# A nanobody against a ferric uptake regulator

The target was the ferric uptake regulator, a Fur family transcriptional regulator, from Sinomicrobium.

Target sequence: MSAAMTPVNKDIENLLRSHRLKRTSARMEILSLLLGSSHTISYNDISDALGDNFDKSTVYRTLNSFEEKGIIHAVNDGTGGIKYAVTREEGREAHVHFKCDNCSQTYCLPDTKIPNVKAPRGFVIKNSSLLINGTCKYCS

Starting nanobody, numbered sequentially along its chain: EVQLVESGGGLVQAGGSLRLFCAASGFTVRNFAIAWLRQAPGKRREWVALIDIFGRIKYADSVKDRFTISRDNAKNTVSLQMNSLKPEDTAIYFCAREYYMETDLWGQGTQVTVSS

The predicted pose of the binder on its target:
């Protein structure tokens, strides 16, 4: 599998460069999984797909670095684990996700707005999230 | 350069079987969720089957238990085995690549016609 000249690998390299991260095999592989997925994916999904090629601490540190840089965001959908998705440029502080009750997969809805809410005086809203439950198009 | 090409369509009698192939060039199918969709005359394109990067598979209710999607990483193809075909399955069948939860690449389609 050619890594250097494919359009997807070029997209990944550009994404890393724009966030001031150097290319590594772990970074390339993890972003490839995230970008190719139709839904948010868990640490276990990533670790299982990579197999023995990378130890679990490398995967964990890479995900933490990506989250710190704003490349990915974490989603708690109530299934007991954290799932991840690549952050779109417009998906800044507000995140809307859709959890399918049939298959338990969680999707990003980047074009859906969270309602404006007021916080009491002295409280500062740093981010908001909305989790919608239902049946996804692949299960209906 | 980057493309999907469908093949294997044709005319088949009701109750028959047909196997469609989706060949990818310029990218590796294993790295993307790949879907089959279809469009009958005068109707909107509808989802048929999906195989994700983890090998998890989903089907539309109308084709469940009759169609089987599979992926051949060595040949860089995805296939759709269609059994027990009905006239209602008559459509142009498209394969599509999902990229960050959006369909970003379509094939040109292959015609499947099921006669009574």
């Amino acid at each position: 599998m050619s890594a250097a000249m494919t359009p997807v690998n070029k997209d990944i390299e550009n994404l890393l460069r724009s966030h001031r991260l150097k290319r590594t095999s772990a970074r390339m592989e993890i972003l490839s999984l995230l970008l190719g997925s139709s839904h948010t994916i868990s640490y276990n999904d990533i670790s299982d797909a990579l197999g023995d090629n990378f130890d679990k601490s490398t995967v964990y540190r890479t995900l933490n670095s990506f989250e710190e840089k704003g490349i990915i965001h974490a989603v708690n959908d109530g299934t007991g684990g954290i799932k991840y998705a690549v952050t779109r440029e417009e998906g800044r502080e507000a995140h809307v996700h859709f959890k399918c009750d049939n298959c338990s997969q969680t999707y990003c809805l980047p074009d859906t707005k969270i309602p404006n809410v007021k916080a009491p005086r002295g409280f500062v809203i740093k981010n908001s999230s909305l989790l919608i439950n239902g049946t996804c198009k692949y299960c209906s | 350069e980057v493309q999907l090409v469908e093949s294997g369509g044709g005319l088949v009698q009701a109750g028959g079987s047909l196997r469609l192939f989706c060949a990818a060039s310029g990218f590796t199918v294993r790295n993307f969720a790949i879907a089959w969709l279809r469009q009958a005359p005068g109707k909107r394109r509808e989802w048929v089957a999906l195989i994700d990067i983890f090998g998890r598979i989903k089907y539309a209710d109308s084709v469940k238990d009759r169609f089987t999607i599979s992926r051949d990483n060595a040949k860089n193809t995805v296939s759709l085995q269609m059994n027990s075909l009905k006239p209602e399955d008559t459509a142009i069948y498209f394969c599509a690549r999902e990229y960050y939860m959006e369909t970003d690449l379509w094939g040109q389609g292959t015609q499947v016609t099921v006669s009574s």

Nothing was measured in the lab: the structures and the effect of each variant were all computed by a predictive model.

## CDR2 and CDR3 against the target's helices and loops

The first variant changed binder Phe54 to Lys and Glu102 to His. Phe54 had packed against target Ile41 and Asp45, and Glu102 had formed a salt bridge with target Arg88. Predicted affinity fell sharply, and the model could no longer place the nanobody reliably. Losing either the aromatic surface or the negative charge could have been responsible.

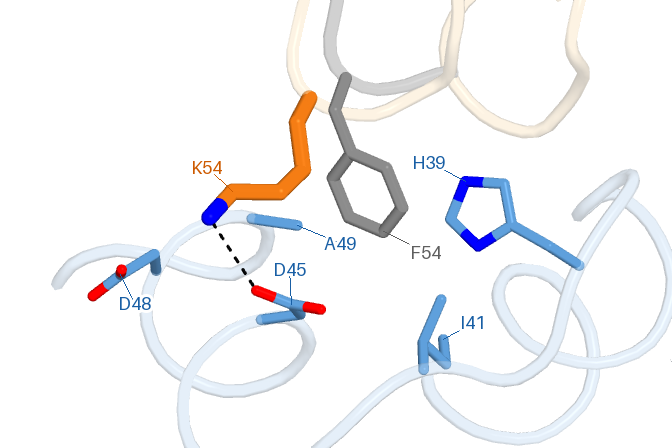
Binder Phe54 to Lys near target Ile41 and Asp45, with the old side chain in gray, the new one in orange and target residues in blue. Dashes in these pictures mark polar contacts in a single prediction; only those that persist from model to model count as bonds in the text.

Next, binder Leu50 went to Val, Arg97 to Pro and Tyr99 to Ser. Leu50 had rested on target Tyr138, Arg97 had grazed target Val8, and Tyr99 had lain against target Leu35 while hydrogen bonding to Asp11. The combination was computed to be strongly unfavorable, with no dependable binding geometry. Two packing side chains had shrunk, and proline may also have distorted the base of CDR3.

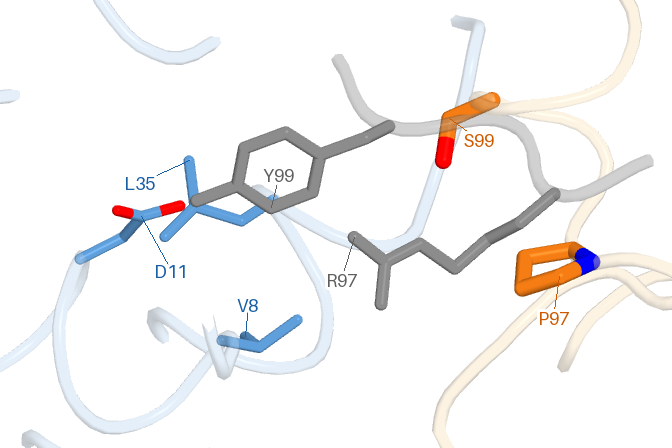
Binder Tyr99 to Ser and Arg97 to Pro, with target Val8, Asp11 and Leu35.

Another variant paired binder Arg56 to Lys with Tyr100 to Asn. Arg56 had made a salt bridge with target Asp45. Tyr100 had packed on target Val86 and Arg88, with backbone hydrogen bonds to Leu35 and Arg88. Predicted affinity was higher, and this variant became the parent. Lys56 merely brushed target Gln105, while Asn100 kept the backbone bond to target Leu35 and packed against that residue. The contacts did not readily explain the gain, but the old salt bridge was evidently dispensable in this combination.

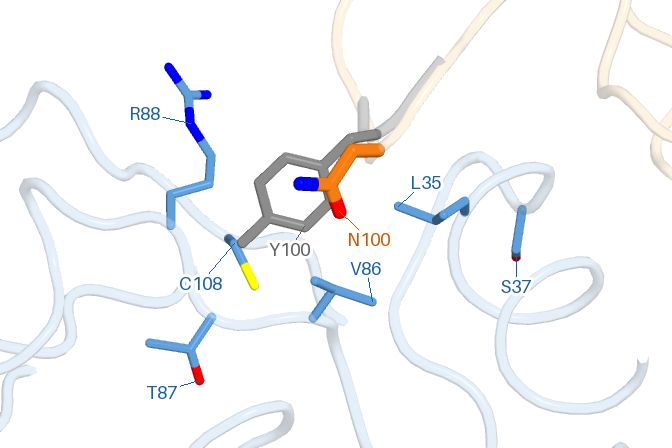
Binder Tyr100 to Asn, with target Leu35, Val86 and Arg88.

## The CDR2 face and neighboring loops

Binder Phe32, which packed on target Val8, was changed to Gln, and Lys58, which lay against target Cys103 and Tyr138, to Met. This pair was computed to be far less favorable than the parent. Gln32 only skimmed target Val8 and Gly36, and Met58 kept target Tyr138 but lost Cys103. Packing had thinned at two separate sites, and either could account for the drop.

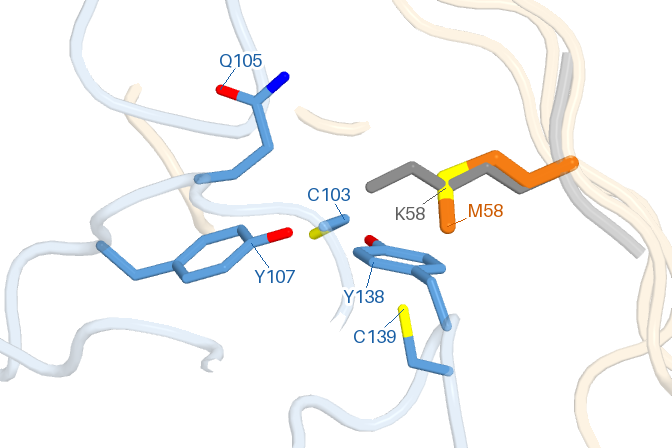
Binder Lys58 to Met, with target Cys103, Tyr138 and Cys139.

The following variant moved a hydroxyl group between rings, through binder Phe54 to Tyr and Tyr99 to Phe. In the parent, Phe54 covered target Ile41, Asp45 and Ala49, while Tyr99 packed on target Val8 and Leu35 and hydrogen bonded to Asp11. Predicted affinity was much lower, and the complex became uncertain. Phe99 could not make the hydrogen bond, and a hydroxyl at 54 may have been hard to accommodate. Even mutations that look conservative alter specific chemistry.

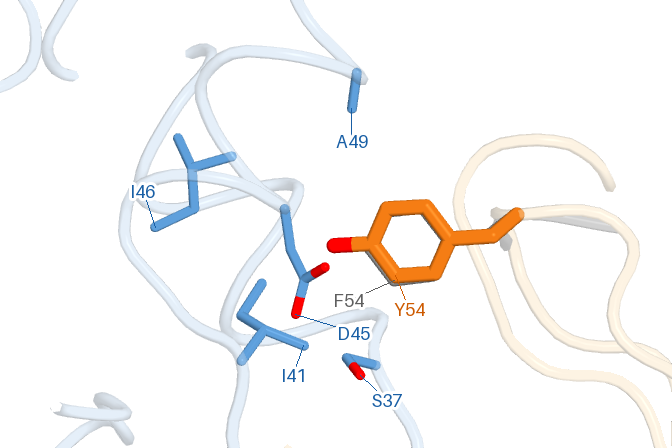
Binder Phe54 to Tyr, with target Ile41, Asp45 and Ala49.

Binder Ala33 to Asn, Lys58 to Val and Glu98 to Gln were then tried together. Ala33 had packed on target Ser38 and shared a backbone hydrogen bond with Gly36. Lys58 had contacted target Cys103 and Tyr138, and Glu98 had lightly touched target Leu35, Gly36, Ser38 and Tyr138. The computed effect was very unfavorable, leaving no trustworthy arrangement of the two chains. A backbone bond requires close approach, which a larger residue at 33 might obstruct, and valine lacked lysine's reach.

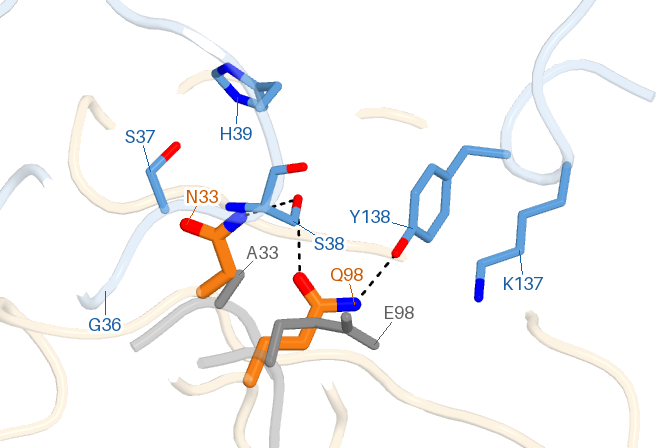
Binder Ala33 to Asn and Glu98 to Gln, with target Gly36, Ser38 and Tyr138.

Within CDR2, binder Leu50 was changed to Thr and Phe54 to Ile. These residues had packed, respectively, on target Tyr138 and on the target patch of Ile41, Asp45 and Ala49. Predicted affinity dropped steeply, and the nanobody had no clear placement. Both replacements branch close to the backbone and are smaller than the originals, so they may have fitted those surfaces poorly.

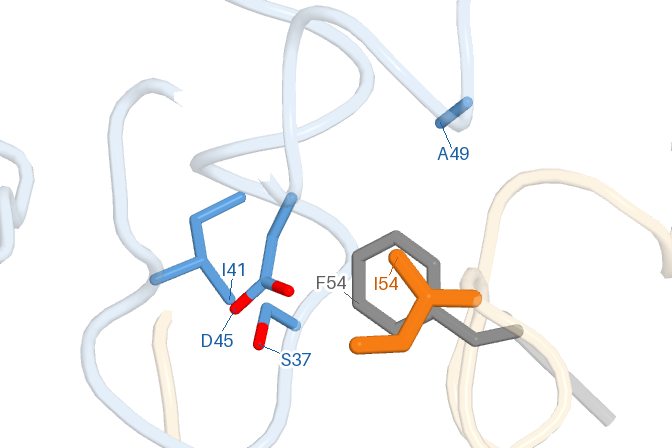
Binder Phe54 to Ile, with target Ser37, Ile41, Asp45 and Ala49.

Binder Lys58 to Thr was combined with Arg97 to Leu, replacing the side chain on target Cys103 and Tyr138 and the one just reaching target Val8. The result was computed to be highly unfavorable, and the binding mode was unresolved. Threonine was probably too short to stand in for lysine, although Arg97 might also have supported the shape of CDR3.

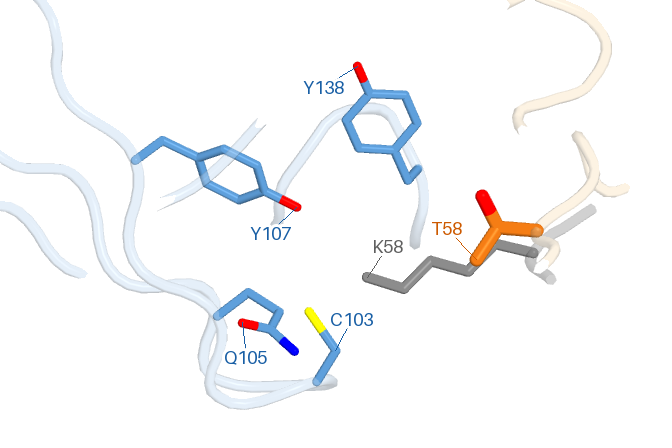
Binder Lys58 to Thr, with target Cys103, Gln105 and Tyr138.

Binder Phe54 to Leu came with Glu98 to Asp. The parent's ring spanned target Ile41, Asp45 and Ala49, whereas its glutamate made only glancing contacts, including target Ser38 and Tyr138. Predicted affinity was lower. Leu54 retained only target Asp45, while Asp98 packed on target Ser38 and hydrogen bonded to Tyr138. One plausible reading is that the new bond could not repay the lost hydrophobic coverage.

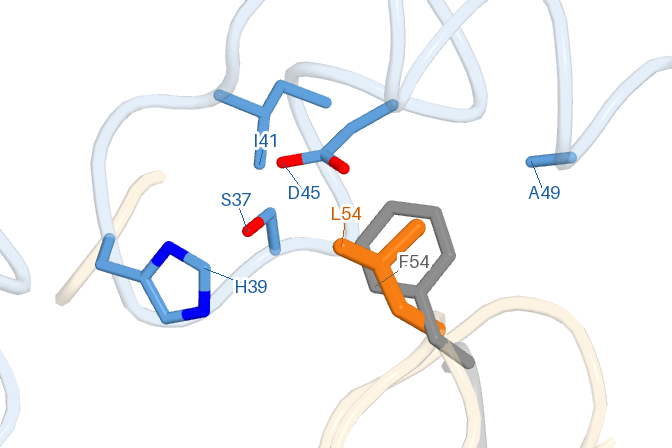
Binder Phe54 to Leu, with target Ile41, Asp45 and Ala49.

## Around target Cys108 and Tyr138

A single mutation, binder Met101 to Gln, altered a residue that had packed against target Ser38, His39, Thr40, Tyr107 and Cys108. It was computed to be favorable and was carried into the new parent. Gln101 gave up target Thr40 and Tyr107, kept the other contacts, and hydrogen bonded to the backbone of target Cys108. Binder Glu102 also gained a salt bridge with target Arg92. Glutamine is about as long as methionine but ends in an amide, which probably suited a site with an available backbone partner.

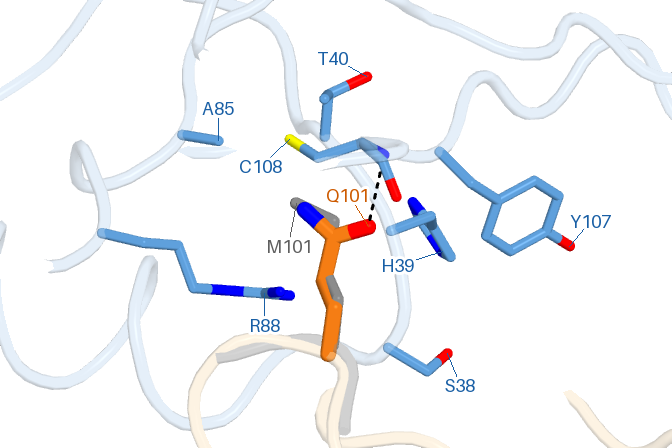
Binder Met101 to Gln, with target Ser38, His39, Thr40 and Cys108.

Binder Leu50, the residue resting on target Tyr138, was then changed to Ser on its own. Predicted affinity was far below the parent's. Ser50 hardly reached the target's ring. Because nothing else had changed, the loss belonged to this position, and it suggested that Tyr138 needed a sizable nonpolar partner. That reading also fitted the earlier variants carrying Val or Thr here.

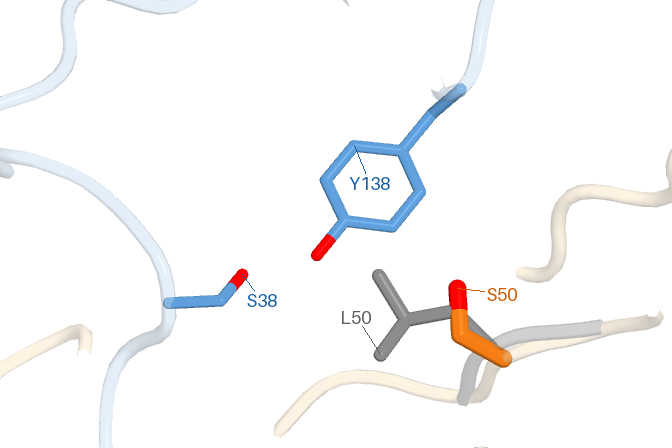
Binder Leu50 to Ser, with target Ser38 and Tyr138.

## CDR1 and the target segment from Ser32 to Ser38

The next variant combined binder Arg30 to Gly, Asn31 to Tyr and Asn100 back to Tyr. Arg30 had no consistent target contact, and Asn31 had grazed target Ser32 and Gly36. Asn100 had packed on target Leu35, with backbone hydrogen bonds to Leu35 and Arg88. The set was computed to be markedly unfavorable. Gly30 and Tyr31 left the contacts much as before, and Tyr100 added packing on target Val86 and Arg88, while binder Glu102 lost its bridge to target Arg92. Glycine may have loosened CDR1, or tyrosine may have shifted CDR3. More contacts did not guarantee a better prediction.

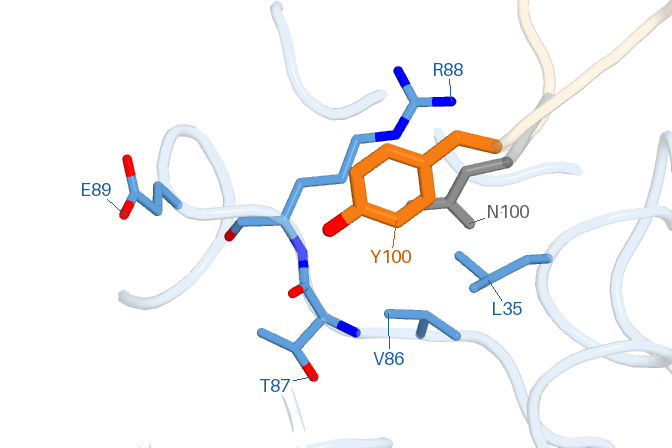
Binder Asn100 to Tyr, with target Leu35, Val86 and Arg88.

Binder Ala33 to Val, Leu50 to Asp and Ile53 to Leu followed. Ala33 had sat against target Gly36 and Ser38, Leu50 against target Tyr138, and Ile53 against target Leu33, Gly36 and Ser37. Predicted affinity declined greatly, and no credible complex emerged. Given the serine result, a short, charged residue at 50 might have been enough, so little could be concluded about the other two mutations.

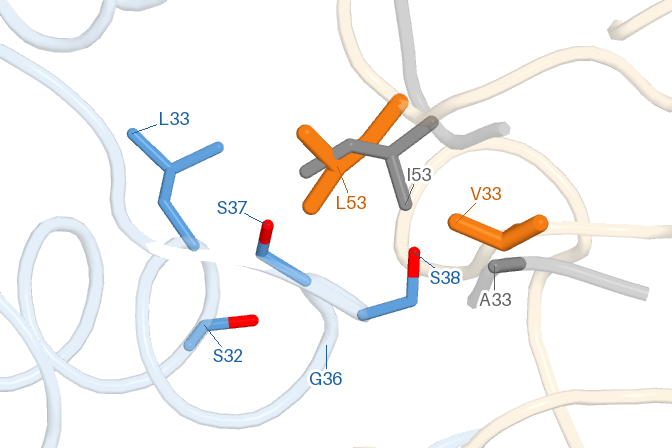
Binder Ile53 to Leu and Ala33 to Val, with target Leu33, Gly36, Ser37 and Ser38.

Another variant changed binder Thr28 to Ser, Asn31 to Leu and Glu98 to Leu. Thr28 had made no lasting contact, Asn31 had brushed target Ser32 and Gly36, and Glu98 had skimmed target Leu35, Gly36, Ser38 and Tyr138. Predicted affinity rose, and all three mutations passed into the parent. Contacts at 28 and 31 were unchanged, but Leu98 packed on target Ser38.

Elsewhere, binder Lys58 gained target Cys139, and binder Asp61 packed on target Ser140 and formed a backbone hydrogen bond with it. Binder Asn100 lost its bond to target Arg88, and binder Glu102 its bridge to target Arg92. Removing a poorly paired charge at 98 may have let the nanobody settle toward the target's C terminus, though no variant isolated that mutation.

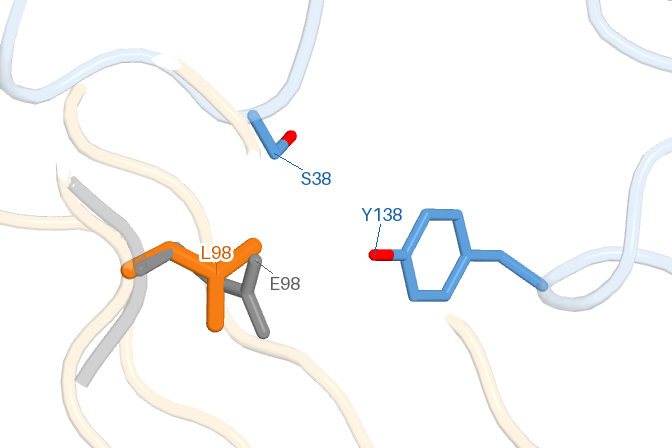
Binder Glu98 to Leu, with target Ser38 and Tyr138.

## The flanks of the CDR loops

Binder Thr103, a CDR3 residue with no persistent target contact, was changed to Ile. Predicted affinity was essentially unchanged, and the parent was kept. Ile103 did not engage the target either, so its added hydrophobic surface presumably had nothing to cover.

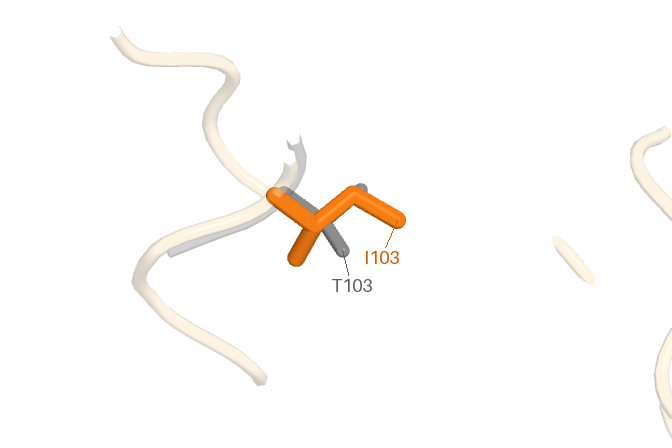
Binder Thr103 to Ile, with no target residue close enough to be drawn.

In CDR1, binder Arg30 went to Lys, Leu31 to Asp and Ile34 to Thr. Of these, only Leu31 had touched the target, lightly, at Ser32 and Gly36. The computed effect was neutral, and the parent stayed. Asp31 made the same faint contacts, and the other two made no steady ones. This tolerance argued against leucine at 31 having driven the earlier gain.

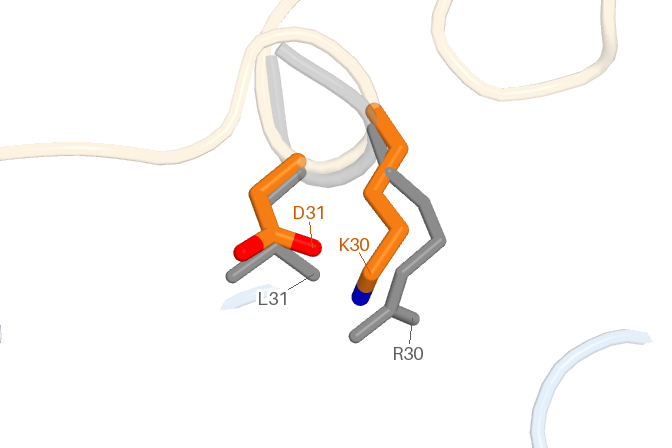
Binder Leu31 to Asp and Arg30 to Lys, with no target residue near enough to appear.

Binder Ile57 to Thr altered a CDR2 residue that had no regular contact with the target. It was computed to be neither favorable nor unfavorable, and was not kept. Thr57 also stayed clear of the target, probably because its side chain faced away, unlike that of its neighbor Lys58.

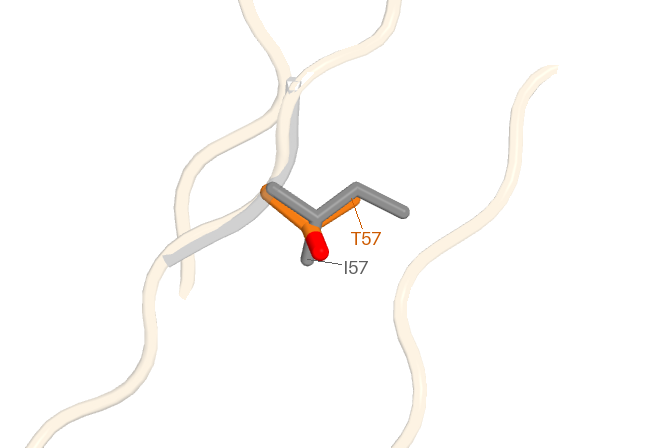
Binder Ile57 to Thr, with no target residue within drawing range.

## The whole interface

The best design carried six mutations: Thr28 to Ser, Asn31 to Leu, Arg56 to Lys, Glu98 to Leu, Tyr100 to Asn and Met101 to Gln. Its predicted affinity was far higher than that of the starting nanobody, and its interface was modelled with confidence.

Final sequence: EVQLVESGGGLVQAGGSLRLFCAASGFSVRLFAIAWLRQAPGKRREWVALIDIFGKIKYADSVKDRFTISRDNAKNTVSLQMNSLKPEDTAIYFCARLYNQETDLWGQGTQVTVSS

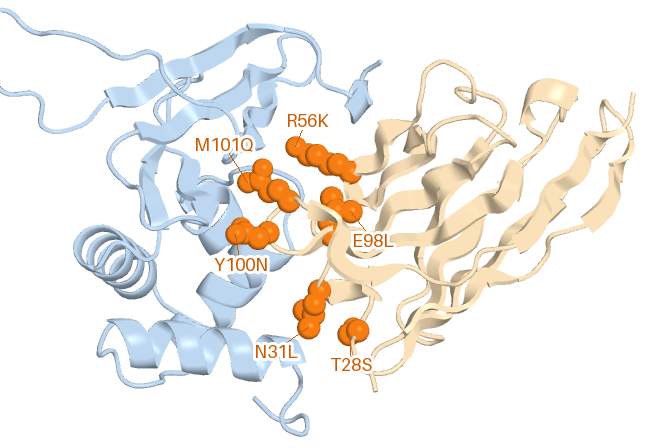
The final complex, with the target in pale blue, the binder in pale orange and side chains that differ from the start as orange spheres.

The clearest preferences came from single mutations. The predictions favored leucine at binder position 50, covering target Tyr138 alongside binder Trp47, and glutamine at 101, offering an amide to the backbone of target Cys108.

Evidence from combined mutations was less direct. It favored keeping binder Phe54 on target Ile41 and Asp45, the long Lys58 across target Cys103, Tyr138 and Cys139, Phe32 on target Val8, and Tyr99 on target Leu35. It also supported a small Ala33 and Asn100, whose backbones bonded to target Gly36 and Leu35, and a nonpolar Leu98 against target Ser38. Binder Ile53 on target Leu33 and Ser37, and the salt bridge from binder Glu102 to target Arg88, persisted but were never tested alone.

The predictions argued against short or polar residues at binder position 50 and, more tentatively, against replacing the ring at 54, shortening 58 or enlarging 33. The substitutions tried at 57 and 103 offered nothing. Overall, the predictions favored preserving the nonpolar packing and close backbone contacts, with polar side chains placed where the target supplied a partner.